# Side-chain edits in a minibinder against an SRPBCC domain-containing protein

Target, an SRPBCC domain-containing protein: MTDTDAIRWPDRYAPALAPIHVVNDLAMAAPPEAVWAVLIRAADWPGFYANASKVVVEGGGPDLGAGARFSWKTFGVDLKTQVLEFEPPHRIAWLAMGTGVEAYHAWLIQPAPGGSHVVTEETQYGVAARAGRLLFPDRMERWHQRWLEGLAEAAER

Starting binder, 63 residues: MTKLEKVKAKINAFLNELKDSTDAQIALIEIIKNWFASDFEDFSDEVIEASMEFLSELKAKLQ

Computed backbone of the complex, before any changes:
């Protein structure tokens, strides 16, 4: 796997170290630029991803950019989040902090026949993260797949 | 141990990790209640209802 084909991890958030690691992917009929435009408009996420709410981008948004800070709620957790990787139209990643959760979430959007192949991966630390994984082992992957599906539908319009 | 007893034991263990902050314990309880109340397929209705009741009782004792 080449550097262009994999998520880039800060050392602390590498899957080999973090107790929680979630991986999802989906092939989409939209080109990377169209997927990117939908993904970075965080204020619109609640319209296609039911597990996102109360999204506020500092500085007014509507789009995320390099170093952007935003707050939102997902899985019942209020998060303060900052973009740490931003390489349009292929890579975005952010660090989210909430009660009992420290999470690094990264996206890779690559061209593929018929459109794009999108990967999203997340690593987590914290008591809430471990409780969720132990009590509800498949839940995060189910919801992240719904996020990918909603993103695809929005980008393919 | 029953499924419910295992759930209660796990919840108590995680709350004990947060024993120095009642606010953090209450927040974790609410997060777990949200997960039991929403899109979840791993437990019977009986275990879900009992777990929700248990979490509500724990929260009441903390307040």

## The site

The target presents a largely hydrophobic stretch from Val127 to Phe136, with Phe75 and the positively charged Arg130, Arg139, Arg142 and Arg146 nearby. The binder's first helix lies along target Val127, Ala131, Leu134 and Leu135. Its second helix reaches target Phe75, Ala128 and Phe136, and the loop that follows sits beside Phe136.

All structures and outcomes here are computed rather than measured, with each edit's effect inferred from a predicted interface. Edits always refer to binder positions.

## Candidate 1: E17W and F43M

In helix 1, Glu17 touches target Val127 and forms a salt bridge with Arg130, while the binder's loop residue Phe43 rests against target Phe136. Replacing both ranks far lower than the starting design. No reliable pose emerges, so contacts cannot tell us which edit is responsible.

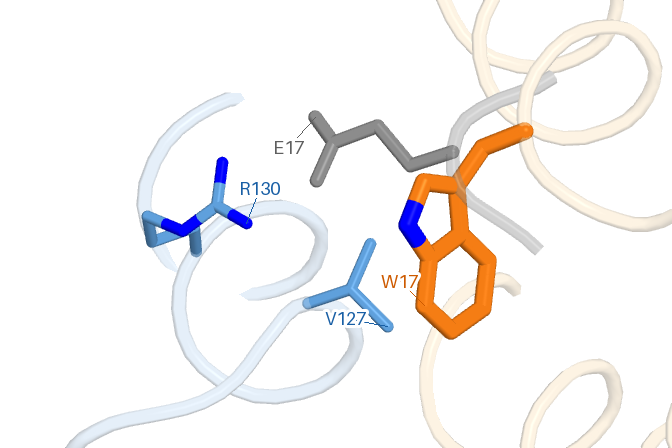
E17W overlaid on the earlier pose, with the old side chain gray, the new one orange, and target Val127 and Arg130 blue. Only one of the repeated predictions is pictured each time, with dashes for its possible hydrogen bonds; only those that persist from model to model count as bonds in the text.

## Candidate 2: D39V

Loop residue Asp39 only grazes target Arg139, Arg142 and Trp143. With valine here, predicted binding is greatly reduced. Val39 does settle against target Arg139 and Trp143, but that packing probably fails to repay the loss of a negative charge near the arginines.

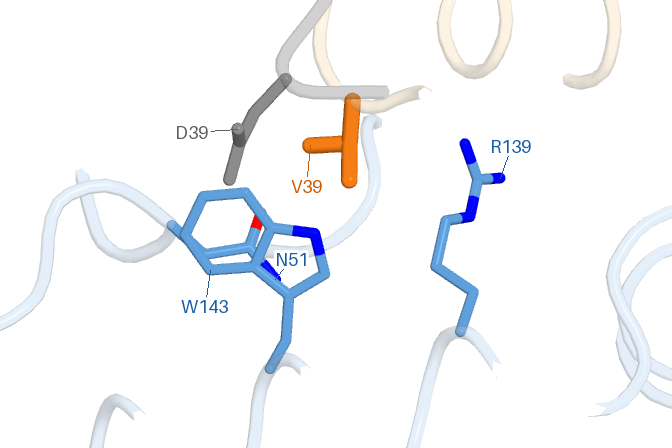
D39V with target Asn51, Arg139 and Trp143, the old binder overlaid on the new pose.

## Candidate 3: F43M

This time Phe43, the neighbour of target Phe136, changes alone. The candidate ranks far worse and cannot be placed on the target with confidence. A flexible methionine seems a poor substitute for a flat, rigid ring, and this edit could by itself account for candidate 1.

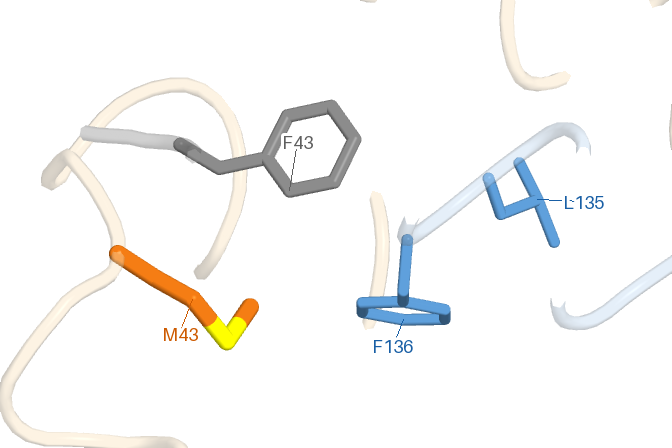
F43M overlaid on the earlier pose, beside target Leu135 and Phe136.

## Candidate 4: E41L

Glu41, in the same loop, makes marginal contact with target Arg142. The leucine version ranks lower. Leu41 finds no lasting partner, which suggests that even a loosely placed acid benefits from the nearby positive charge.

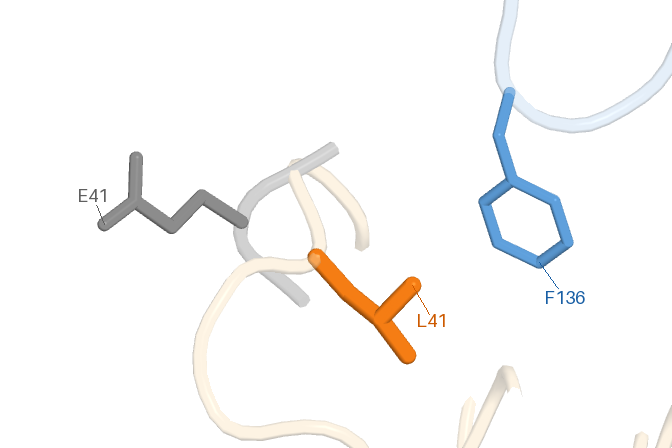
E41L with target Phe136, the old binder overlaid on the new pose.

## Candidate 5: D39T and D42L

Asp39 skims target Arg139, Arg142 and Trp143, while binder Asp42 lies near the like charge of target Asp138. Predicted binding is reduced when both are replaced. Leu42 meets target Phe136, and Thr39 brushes target Phe136 and Arg139. Any relief of repulsion may be outweighed by removing two acids from an arginine-rich neighbourhood.

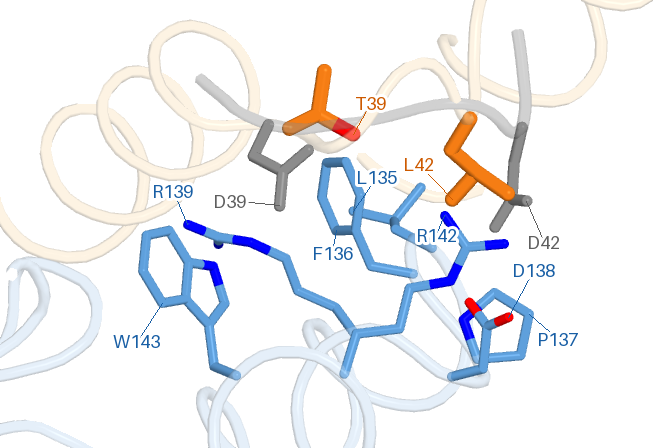
D39T and D42L among target residues including Phe136, Asp138, Arg139 and Arg142.

## Candidate 6: F14E and N34R

Phe14 in helix 1 covers target Val127, Arg130, Ala131 and Leu134, while Asn34 in helix 2 just reaches target Phe75 and Gly76. This pair of edits ranks worse. Glu14 retains only target Ala131, and Arg34 lies against target Gly76. Placing a charge on a hydrophobic patch is a plausible cost, though neither edit is tested alone.

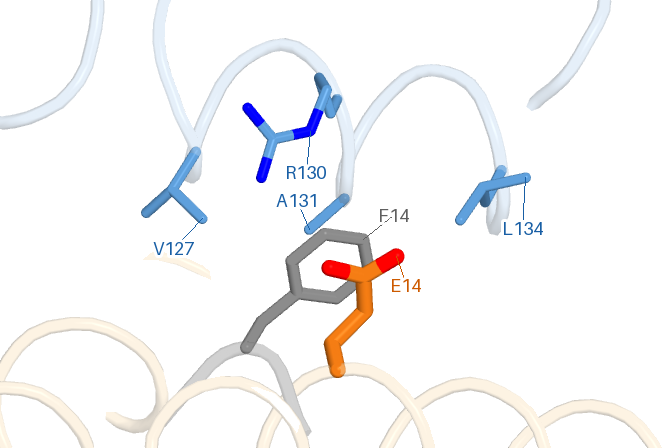
F14E with target Val127, Arg130, Ala131 and Leu134.

## Candidate 7: L18W and M52I

Leu18 in helix 1 touches target Val127, whereas Met52 in helix 3 has no stable target contact. The candidate ranks higher and becomes the working design, carrying both edits forward.

Trp18 still touches target Val127, and Ile52 stays off the interface. Nearby packing shifts: binder Ile11 replaces Val7 against target Leu135, and binder Leu28 and Ile31 move to target Val127 and Ala128, respectively. The helices may be better seated, but the contacts do not reveal which edit helps.

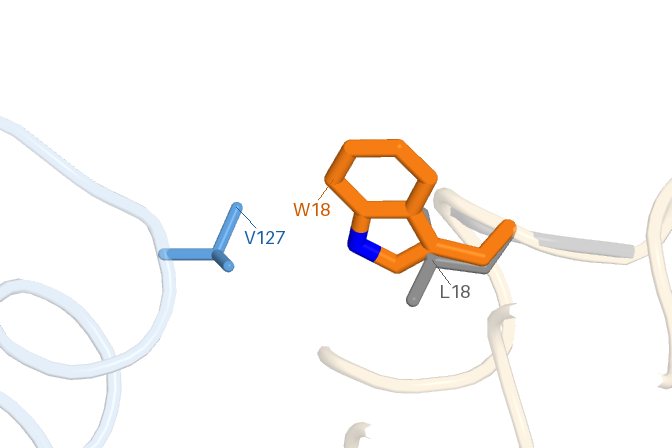
L18W with target Val127, the old binder overlaid on the new pose.

## Candidate 8: D42W and F43R

In the new working design, Asp42 forms a salt bridge with target Arg142, and both it and Phe43 touch target Phe136. Predicted binding is sharply reduced by these replacements. Trp42 scarcely reaches target Arg142, and Arg43 has no consistent partner. The loop probably suffers from losing charge pairing and ring packing together.

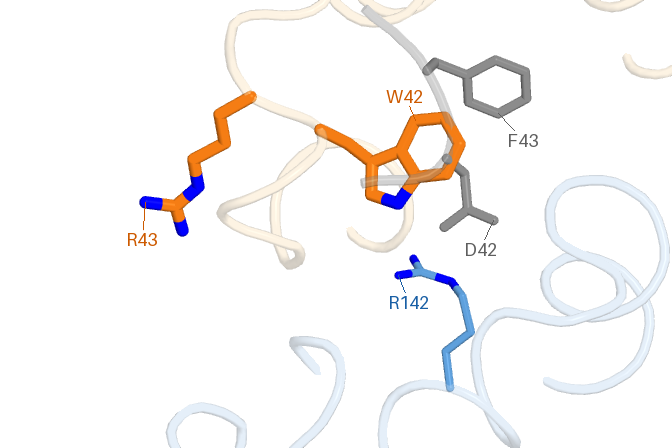
D42W and F43R with target Arg142, the old binder overlaid on the new pose.

## Candidate 9: K19S and F43A

Lys19, in the loop after helix 1, makes no lasting target contact, while Phe43 leans on target Phe136. The result ranks far lower, with no dependable pose. Given candidate 3, the missing ring is the likelier cause, although K19S may contribute.

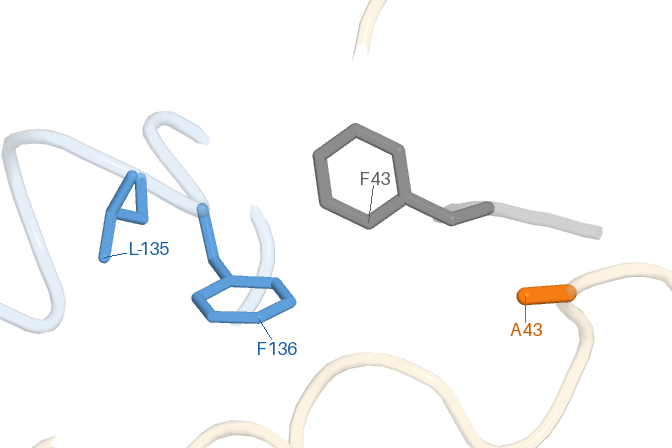
F43A overlaid on the earlier pose, beside target Leu135 and Phe136.

## Candidate 10: F43L

Leucine replaces the Phe43 ring next to target Phe136 with a branched hydrophobic group. It ranks much worse. Leu43 hardly reaches target Phe136, and binder Trp35 loses its own contact with that residue. Hydrophobicity alone appears insufficient at position 43, where an aromatic ring's reach and shape seem to matter.

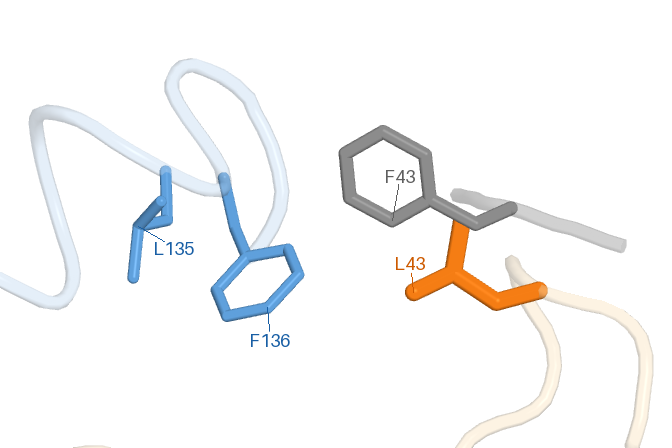
F43L with target Leu135 and Phe136.

## Candidate 11: E41R

Glu41 now forms salt bridges with target Arg142 and Arg146. Reversing its charge greatly reduces predicted binding. Arg41 holds no stable contact, and although binder Phe40 gains packing against target Arg139 and Trp143, binder Trp35 loses hydrogen bonds. As with E41L, the likely cost is lost attraction, here compounded by repulsion.

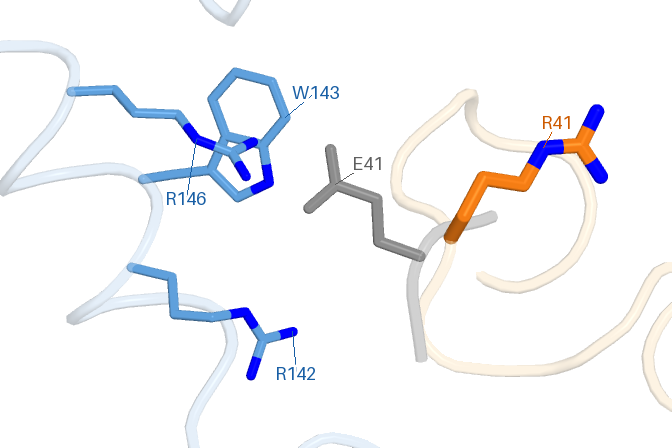
E41R with target Arg142, Trp143 and Arg146.

## Candidate 12: W35F and F43A

Trp35 in helix 2 nestles among target Phe75, Gly132, Phe136 and Arg139 and hydrogen-bonds to the Ala128 backbone. Binder Phe43 also adjoins target Phe136. Shrinking both ranks far lower. Phe35 keeps only target Phe136 and Arg139, and Ala43 loses steady contact. Since losing the ring at 43 is already costly, the share due to W35F is unknown.

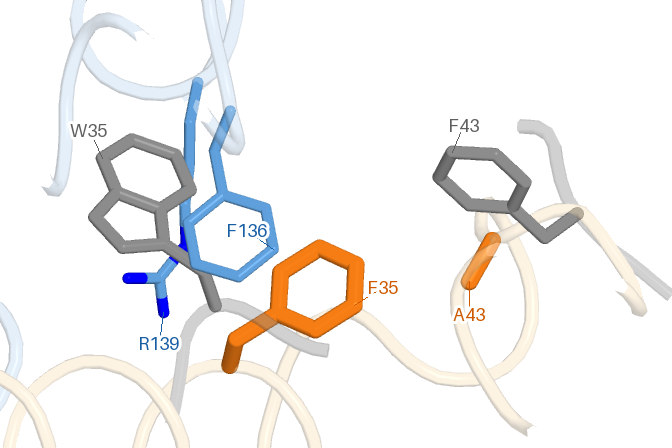
W35F and F43A with target Phe136 and Arg139, the old binder overlaid on the new pose.

## Candidate 13: W18L and F43Y

Trp18, against target Val127, returns to leucine, while Phe43, against target Phe136, gains a hydroxyl. Predicted binding is improved, and the working design now carries F43Y and M52I.

Leu18 still touches target Val127. Tyr43 keeps the contact with target Phe136, reaches Leu135 and hydrogen-bonds to its backbone. Adding a polar anchor while preserving the ring plausibly explains the gain, but the reversion may also contribute.

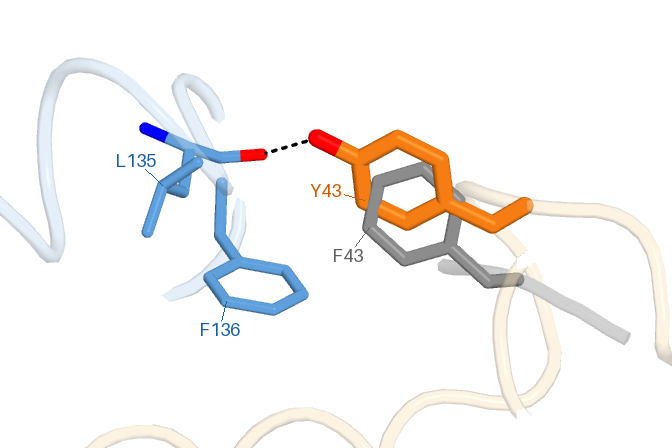
F43Y with target Leu135 and Phe136.

## Candidate 14: D39M and E41N

Asp39 and Glu41 both pair with target Arg142 at this stage, and Asp39 also touches target Phe136. With neutral replacements, the candidate ranks far worse. Its placement is uncertain, but the outcome fits the earlier signs that this loop needs its acids.

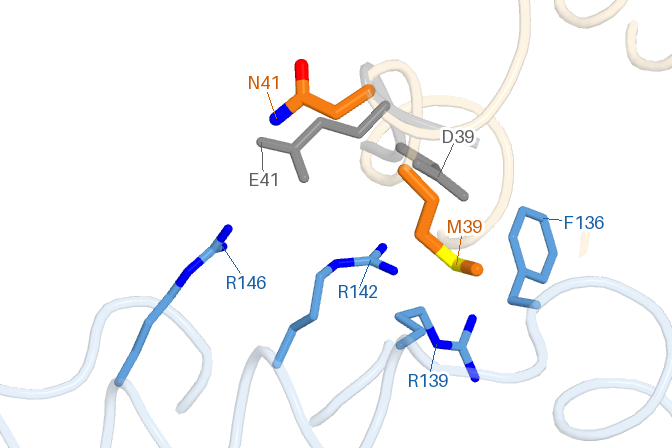
D39M and E41N overlaid on the earlier pose, with target Phe136, Arg139, Arg142 and Arg146.

## Candidate 15: K10I

Lys10 in helix 1 lies against target Leu135 and hydrogen-bonds to the Leu134 backbone. Isoleucine ranks better, so K10I joins the working design. Ile10 gives up the hydrogen bond and packs against both leucines. A branched hydrocarbon probably suits this oily surface better than lysine, whose charged tip can bond to water instead.

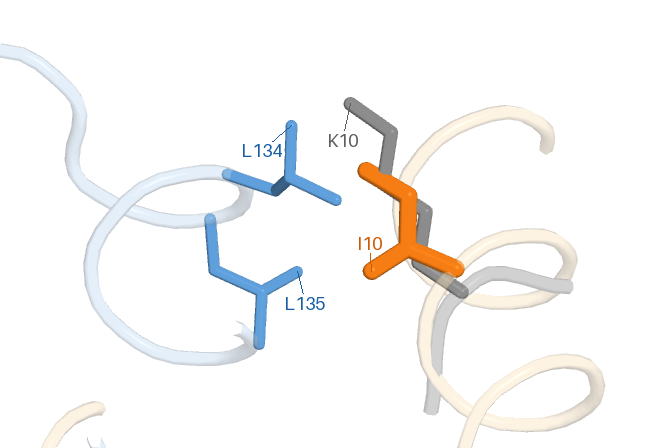
K10I with target Leu134 and Leu135.

## Candidate 16: W35D and D39Y

Trp35 now hydrogen-bonds to the backbone of target Phe75 and touches Ala128, Gly132, Phe136 and Arg139. Binder Asp39 meets target Phe136 and pairs with Arg142. Exchanging the aromatic and acidic roles ranks lower.

Asp35 forms a salt bridge with target Arg139, while Tyr39 contacts target Asn51, Phe75, Arg139 and Trp143, hydrogen-bonding to Asn51 and the Phe75 backbone. These new interactions apparently do not make up for those surrendered.

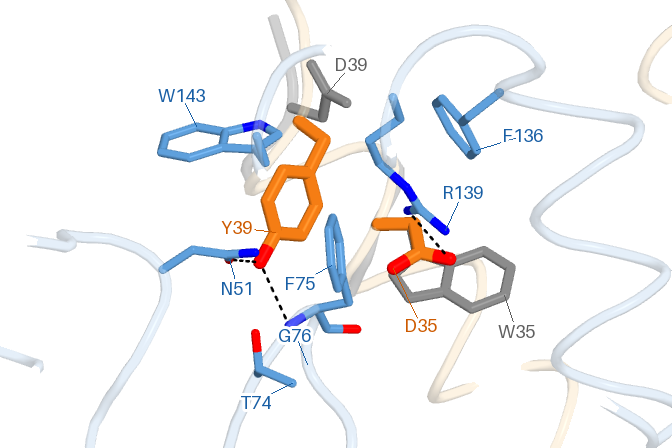
W35D and D39Y among target residues including Asn51, Phe75, Phe136, Arg139 and Trp143.

## Candidate 17: F14V

Phe14 still spans target Val127, Arg130, Ala131 and Leu134. With valine, predicted binding is essentially unchanged, and the working design keeps phenylalanine. Val14 holds target Val127 and Ala131, while binder Phe36 picks up target Leu135. A small hydrophobic group seems sufficient here, hinting that candidate 6 suffers from the glutamate's charge or from N34R.

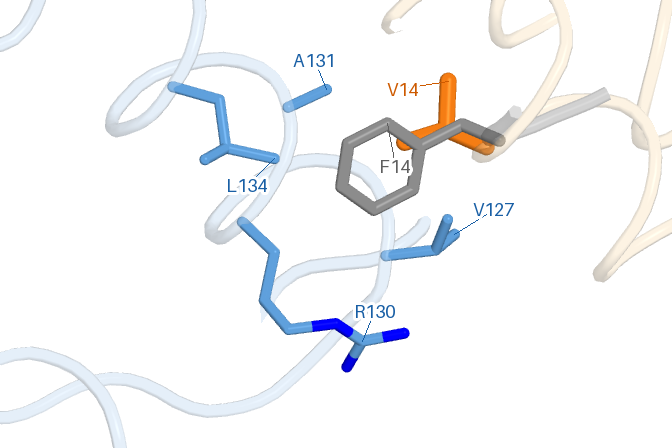
F14V with target Val127, Arg130, Ala131 and Leu134.

## Candidate 18: D42E and Y43K

Asp42 pairs with target Arg142, Tyr43 hydrogen-bonds to the backbone of target Leu135, and both touch target Phe136. The edited binder ranks far lower and has no trustworthy pose. Because D42E preserves charge, suspicion falls on Y43K, which removes the ring and adds a positive charge, though the two effects are not separated.

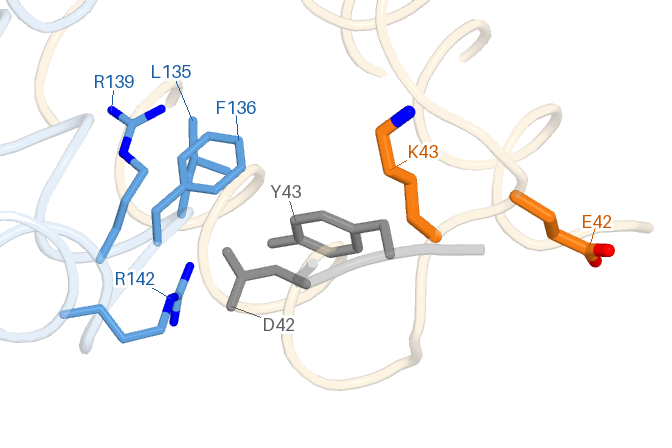
D42E and Y43K overlaid on the earlier pose, with target Leu135, Phe136, Arg139 and Arg142.

## The design with K10I, F43Y and M52I

Candidate 15 is the best of the series and ranks far higher than the start, with a confidently predicted interface.

Its sequence: MTKLEKVKAIINAFLNELKDSTDAQIALIEIIKNWFASDFEDYSDEVIEASIEFLSELKAKLQ

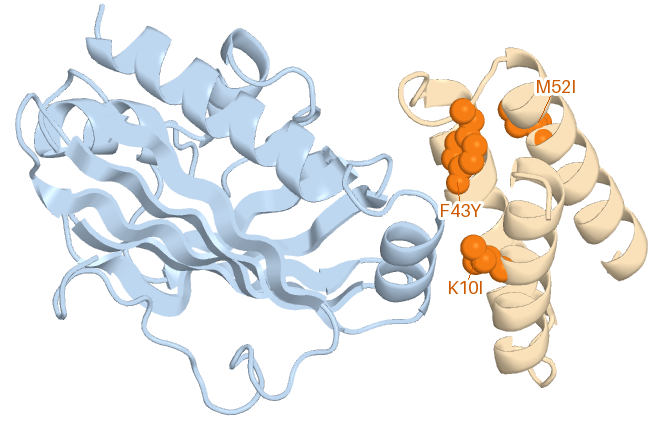
The whole final complex, with the target pale blue, the binder pale orange, and the K10I, F43Y and M52I side chains as orange spheres.

## What this target wants from a binder

The predictions favor hydrophobic side chains along the target's Val127 to Phe136 stretch, supplied by binder Val7, Ile10, Phe14, Leu18, Leu28, Ile32 and Phe36. Isoleucine is preferred to lysine at 10, and position 14 accepts valine as well as phenylalanine. Binder Trp35 combines broad packing with a hydrogen bond to the target backbone and looks worth keeping, although it is only ever replaced alongside another edit. Ile52 lies off the interface, and its own contribution is unresolved.

In the binder loop, the predictions favor an aromatic ring at 43 against target Phe136, with tyrosine also bonding to the backbone of target Leu135. They likewise favor acids at 39, 41 and 42 facing the target's Arg142 and Arg146 patch, with single edits supporting 39 and 41. The changes to avoid are a nonaromatic residue at 43 and neutral or positive replacements for those acids, even when they offer extra packing.